The starting design is a nanobody that lays its CDR3 alongside a strand of HypA, a hydrogenase maturation factor from Gammaproteobacteria.

Target: MHELSLCRALIDQLQQQAAVSGFSRVTQIWLEVGVLAAVVPEAMQFGFEAASHGTLAQGAQLHIIRLPAEAYCRACGVKTDIQQRYQPCPHCGEFQLEVVSGETLSVRELEVE

Starting nanobody: QVQLQESGGGLVQAGGSLRLSCAASGSNIIILRMGWYRQAPGKQRELVAAIQLDGSTTYANSVKGRFTISRDNAANTVYLQMNSLKPEDTAVYYCNVKVKFLGGLRIKYWGQGTQVTVSS

In silico complex, binder last:
Amino acid sequence: MHELSLCRALIDQLQQQAAVSGFSRVTQIWLEVGVLAAVVPEAMQFGFEAASHGTLAQGAQLHIIRLPAEAYCRACGVKTDIQQRYQPCPHCGEFQLEVVSGETLSVRELEVE
Amino acid sequence: QVQLQESGGGLVQAGGSLRLSCAASGSNIIILRMGWYRQAPGKQRELVAAIQLDGSTTYANSVKGRFTISRDNAANTVYLQMNSLKPEDTAVYYCNVKVKFLGGLRIKYWGQGTQVTVSS
Repeated sequence: MHELSLCRALIDQLQQQAAVSGFSRVTQIWLEVGVLAAVVPEAMQFGFEAASHGTLAQGAQLHIIRLPAEAYCRACGVKTDIQQRYQPCPHCGEFQLEVVSGETLSVRELEVE
Repeated sequence: QVQLQESGGGLVQAGGSLRLSCAASGSNIIILRMGWYRQAPGKQRELVAAIQLDGSTTYANSVKGRFTISRDNAANTVYLQMNSLKPEDTAVYYCNVKVKFLGGLRIKYWGQGTQVTVSS
């Protein structure tokens, strides 16, 4: 499952961060997920519960924050919110959108012990 | 690595005073918010007082006028001066700090707690 692999990568990153920042347990995670990141939040929640078992993040509450995607239209120069990577510009109708944000998954905030 | 060192708890008679300290150490960090929470047996952990980087403060109603929170930004240390202590103030007091790292990641750390016991 794609989301399970992402959750395992997240937990690996948390372990690395723990060594640098000096914590041994994560109790809460605020994760920013762009709308274009191809992530189903419910699957992420289920995948996190499974992947976190036996790790520093076991029992941690995962908060998913959806971020909008933005694109720049190369035809008319407007910056606009988008819902899909391949859609026409809402302003001019051309298929010239260049995505500038909304494709990422990143940790915004942790609560730790 | 970020570490918190709490001190200043103990046993005191009603009407007495205690001063709690919590020093946060670490490299390449900014301490955004520092504060104290407390938890009495059988109760939920509650905010006592918090102080922001800009010095603005928040107090629980039950401690206003008796407790004073302050911070030393150069030492990354928060203090809680507790005056006119009452038996109802008996609890484990936890330091809580919100740290911002280079790159924007924020981490909220809890201290291990220090016991405050107020005898009648």

Numbering is sequential along each chain and follows no antibody scheme. Binder R106 and K108 form backbone hydrogen bonds with target R108, L110 and V112, much as neighboring strands do in a sheet. Binder Q1 and V2 hydrogen-bond to the target backbone at A19 to S21, where a helix ends. All structures here are models, and every effect on binding is predicted by scoring them, not measured.

## Step 1: L105Y, I107L, Y109W

Binder L105 rests against target Q17 and V107, and binder I107 against target F23, L110 and V112. Binder Y109 meets target F23, V112 and the S21 backbone. With all three replaced, the design ranks far lower and has no reliable pose. Added bulk or altered branching may spoil the fit, but no single replacement can be blamed.

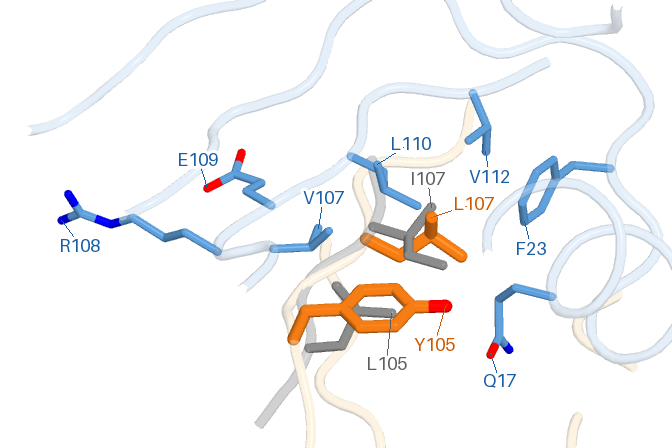
L105Y and I107L near target Q17, F23, V107, L110 and V112, with old side chains gray, new ones orange and target residues blue. Throughout, dashed lines are the polar contacts of just the one model drawn; the text follows the consensus of the predictions, so the two can differ.

## Step 2: K108H

Binder K108 lies against target W30 and E111 and forms a salt bridge with target E109. Histidine is computed to be unfavorable, and its placement is uncertain. Shorter and mostly neutral, it probably serves these glutamates poorly.

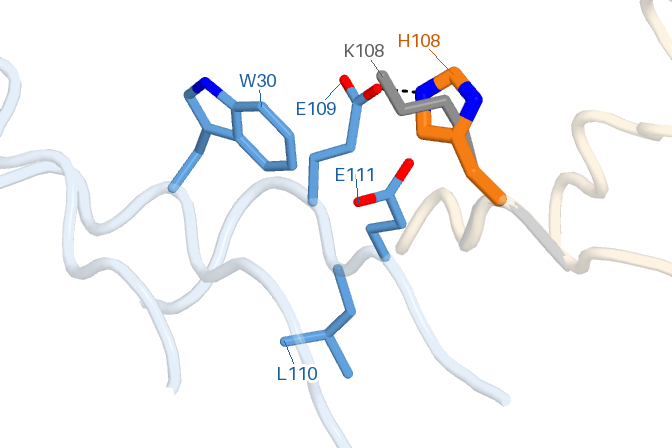
K108H with target W30, E109, L110 and E111.

## Step 3: R106N

Binder R106 touches target E109 and pairs through its backbone with target R108 and L110. The variant ranks lower. Asparagine keeps the E109 and L110 contacts but loses the bond to R108, suggesting that side chains can influence backbone pairing. Losing positive charge near E109 may also matter.

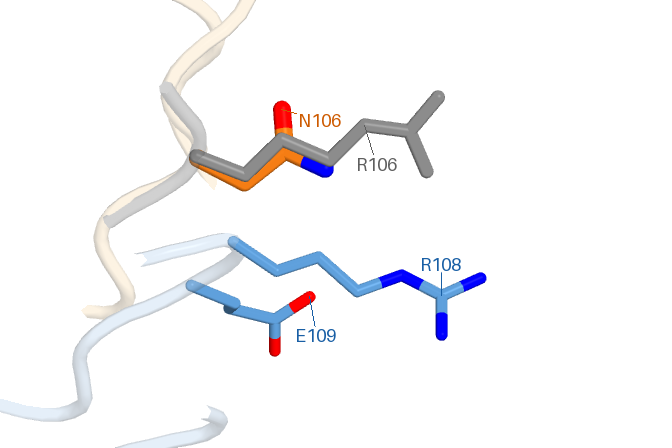
R106N beside target R108 and E109.

## Step 4: Q52E

Binder Q52, in CDR2, has no consistent contact with the target. The ranking is essentially unchanged. Glutamate makes none either, which likely explains the indifference, and the baseline keeps glutamine.

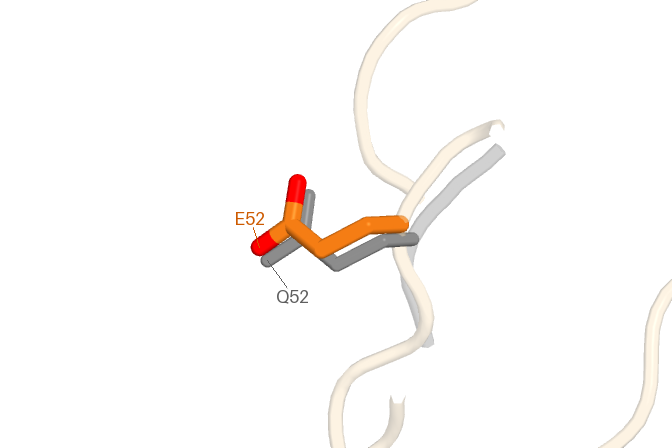
Q52E, with no target residue close enough to draw.

## Step 5: K108Y

Tyrosine replaces the binder lysine that meets target W30, E109 and E111. By the score, this is far inferior, and no dependable pose emerges. A ring might seem suited to W30, but as with histidine, a flexible cation is probably the better partner for this acidic patch.

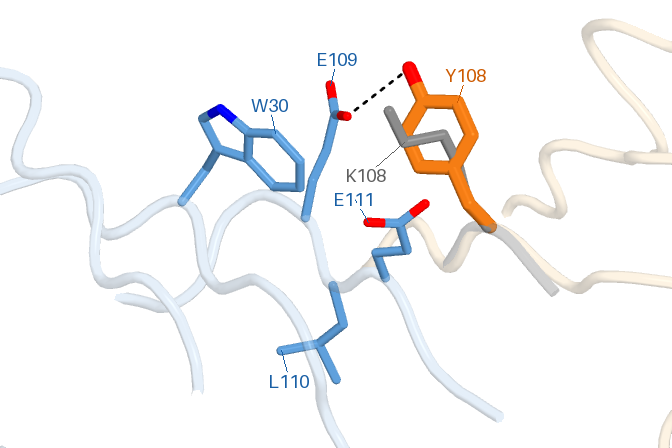
K108Y with target W30, E109, L110 and E111.

## Step 6: K98R, F101L, R106K

Binder K98 forms a salt bridge with target E109, binder F101 leans on target S21, and binder R106 pairs with the target strand. The combination ranks higher and becomes the baseline.

Binder R98 keeps the bridge and K106 the pairing, while L101 only grazes target Q17 and S21. Binder L105 gains contact with target E109 and L110, whereas binder I107 loses target F23 and binder K108 loses its salt bridge. The loop may settle differently, but credit cannot be divided among the replacements.

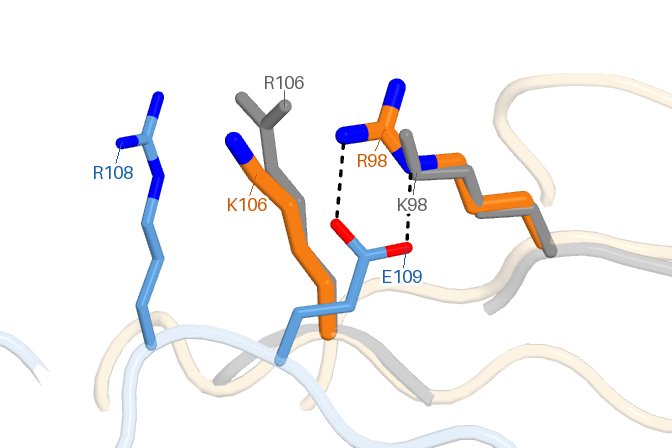
R106K and K98R near target R108 and E109.

## Step 7: Y109F

Binder Y109 sits against target F23 and V112 and hydrogen-bonds to the target S21 backbone. Removing its hydroxyl is computed to be favorable, so F109 is carried forward. The ring keeps its hydrophobic contacts without the hydrogen bond. Perhaps that bond does not repay the cost of stripping water from the hydroxyl.

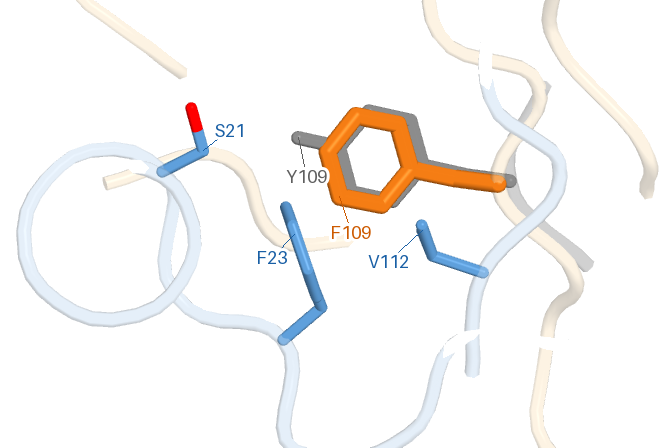
Y109F beside target S21, F23 and V112.

## Step 8: R98K, L105Y, F109Y

Binder R98 bridges to target E109, binder L105 nestles against target Q17, V107 and L110, and binder F109 covers target F23 and V112. This set ranks far lower, without a trustworthy pose. K98 and Y109 were both compatible with the starting pose, so suspicion falls on Y105, shared with step 1, though it is not isolated.

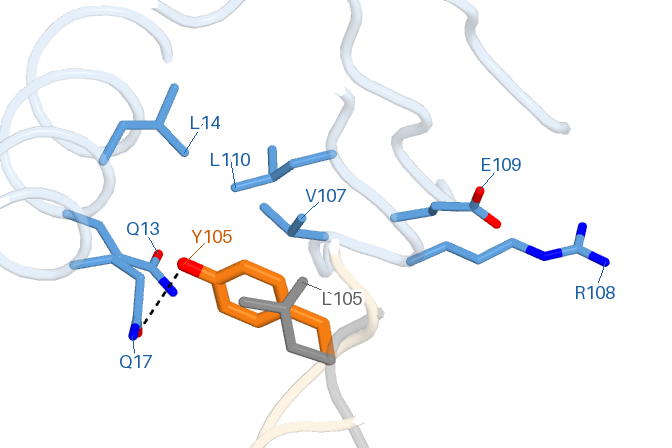
L105Y among target Q13, L14, Q17, V107 and L110.

## Step 9: I107N

Binder I107 touches target L110 and V112. Asparagine is computed to be strongly unfavorable, and the model cannot place the binder confidently. A polar amide probably suits these greasy neighbors poorly.

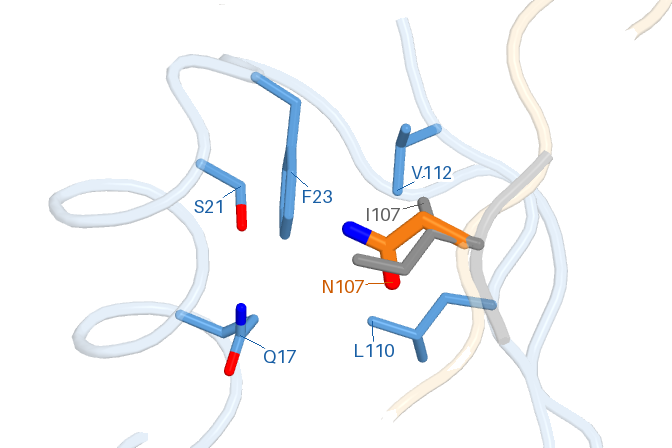
I107N near target F23, L110 and V112.

## Step 10: G104R, L105I, F109N

Binder G104 brushes target R108, binder L105 meets target Q17, V107 and L110, and binder F109 meets target F23 and V112. The variant is far inferior by the score, and its pose is unresolved. Charge repulsion at 104, altered branching at 105 and the lost ring at 109 are all plausible causes.

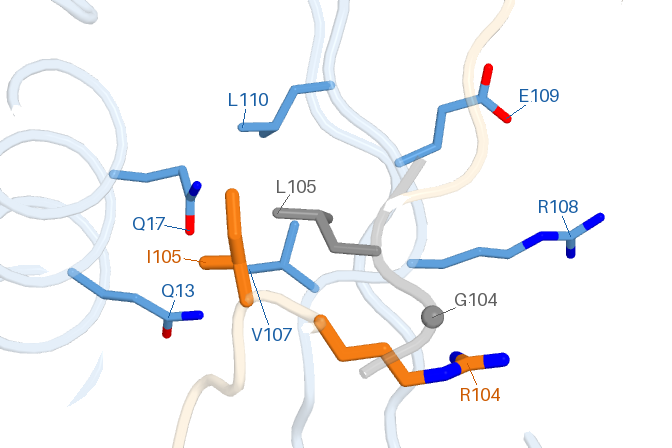
L105I and G104R, laid onto the earlier design's pose, near target Q17, V107, R108 and L110.

## Step 11: F109A

Alanine replaces the binder ring that covers target F23 and V112. The design ranks lower. Alanine scarcely reaches V112 and misses F23, suggesting that the ring supplies useful hydrophobic contact. Binder K108 gains target W30, but binder I107 loses target L110 and binder Q1 loses its bond to target V20.

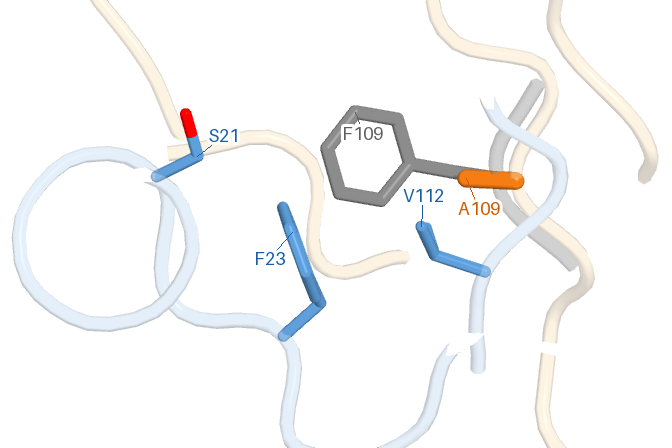
F109A with target S21, F23 and V112.

## Step 12: I107F

Phenylalanine takes over from the binder isoleucine beside target L110 and V112. The result ranks far lower, with no convincing pose. Together with step 9, this suggests that the site needs a compact shape as well as hydrophobicity.

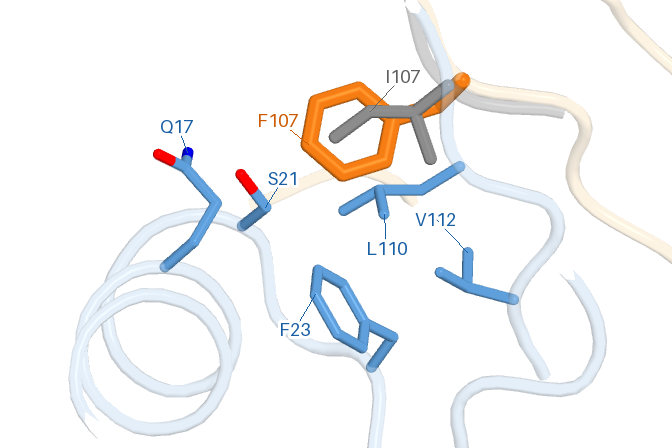
I107F near target F23, L110 and V112.

## Step 13: L105N

Binder L105 lies against target Q17, V107 and L110. The replacement is computed to be highly unfavorable and leaves the pose uncertain. Asparagine is close to leucine in size, so its polarity is the likely problem.

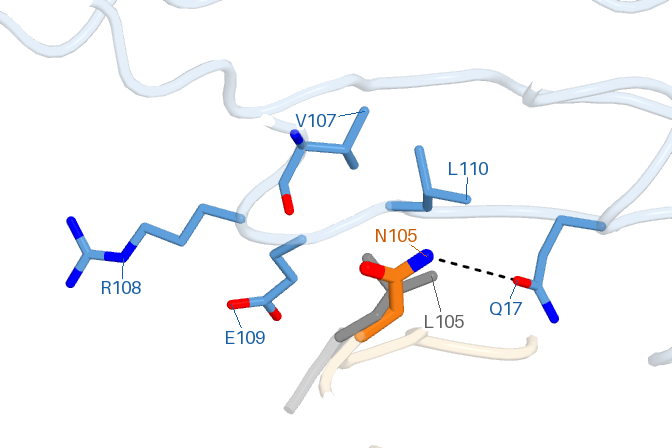
L105N beside target Q17, V107 and L110.

## Step 14: L105F

The same binder leucine, against target Q17, V107 and L110, becomes phenylalanine. By the score, it is far inferior. Yet the ring keeps those neighbors and adds target R108, while binder L101 gains target Q17 and binder K108 gains target W30. The contacts do not explain the drop, although a strained fit is possible.

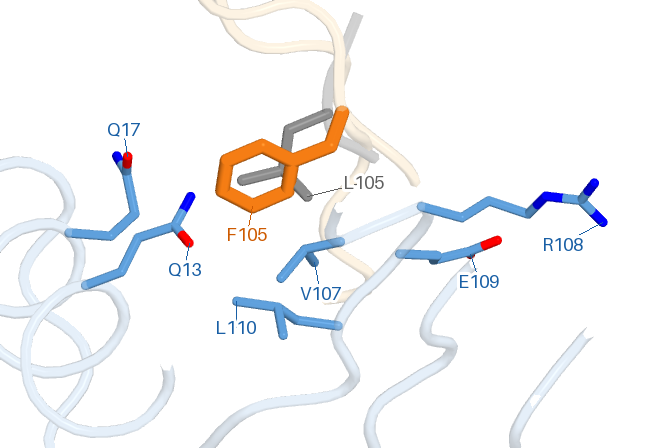
L105F among target Q13, Q17, V107, R108 and L110.

## Step 15: K108R

Binder K108 now touches target E109 and E111 and pairs with the backbone of target L110 and V112. Arginine ranks higher and joins the baseline. It keeps these contacts, reaches target W30 and restores the salt bridge with target E109, although binder I107 loses target L110. Its flat, charged guanidinium likely suits both the aromatic and the acidic neighbors.

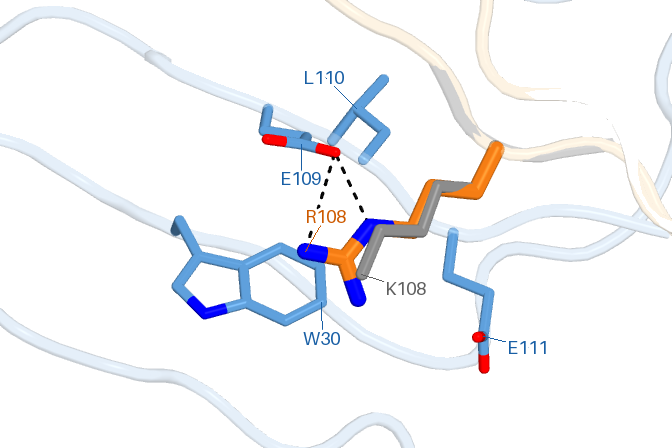
K108R with target W30, E109, L110 and E111.

## Step 16: R98Y

Binder R98 forms a salt bridge with target E109. Tyrosine is computed to be unfavorable, so arginine stays. Tyrosine touches and hydrogen-bonds to E109, while binder R108 loses its packing against that glutamate. A neutral hydrogen bond is probably a poor substitute for the charge pair.

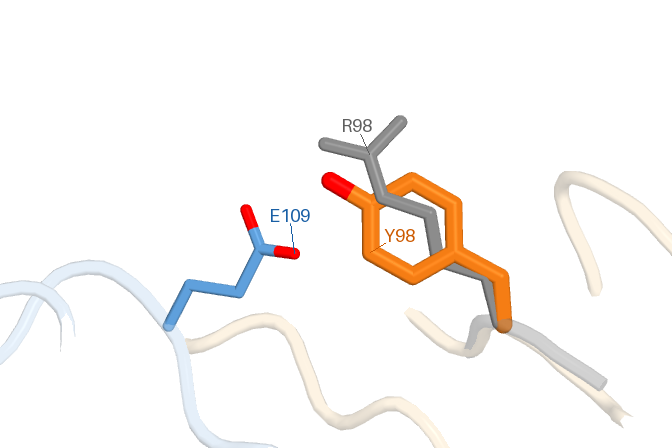
R98Y beside target E109.

## What the target wants

The best design carries K98R, F101L, R106K, K108R and Y109F. It ranks far higher than the start, and its interface is predicted with confidence.

Final nanobody: QVQLQESGGGLVQAGGSLRLSCAASGSNIIILRMGWYRQAPGKQRELVAAIQLDGSTTYANSVKGRFTISRDNAANTVYLQMNSLKPEDTAVYYCNVRVKLLGGLKIRFWGQGTQVTVSS

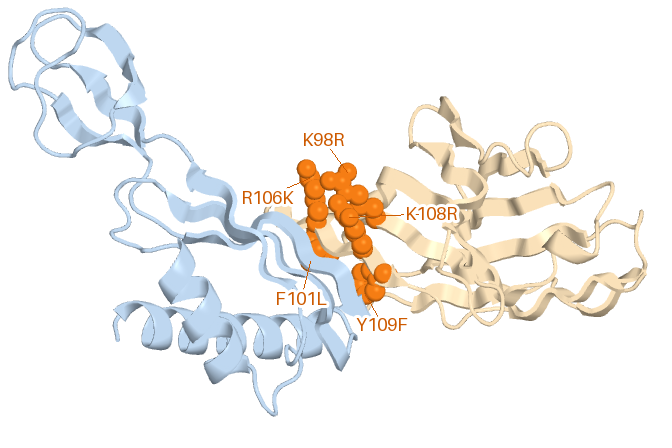
The final complex, with the target pale blue, the binder pale orange and side chains that differ from the start as orange spheres.

The predictions favor a CDR3 that pairs with the backbone of target R108 to V112 and offers two kinds of side chain. Positive ones suit the region around target E109: arginine at binder 98, lysine or arginine at 106, and arginine at 108, which also reaches target W30 and E111. Hydrophobic ones need the proper shape: leucine at binder 105 against target Q17, V107 and L110, isoleucine at 107 against target V112, and phenylalanine at 109 against target F23 and V112. Binder Q1, V2 and W110 add framework contacts, though none is varied here.

The predictions argue against aromatic rings at binder 98, 105, 107 and 108, asparagine at 105 to 107, and shrinking 109 to alanine. An extra contact or hydrogen bond alone does not ensure better predicted binding.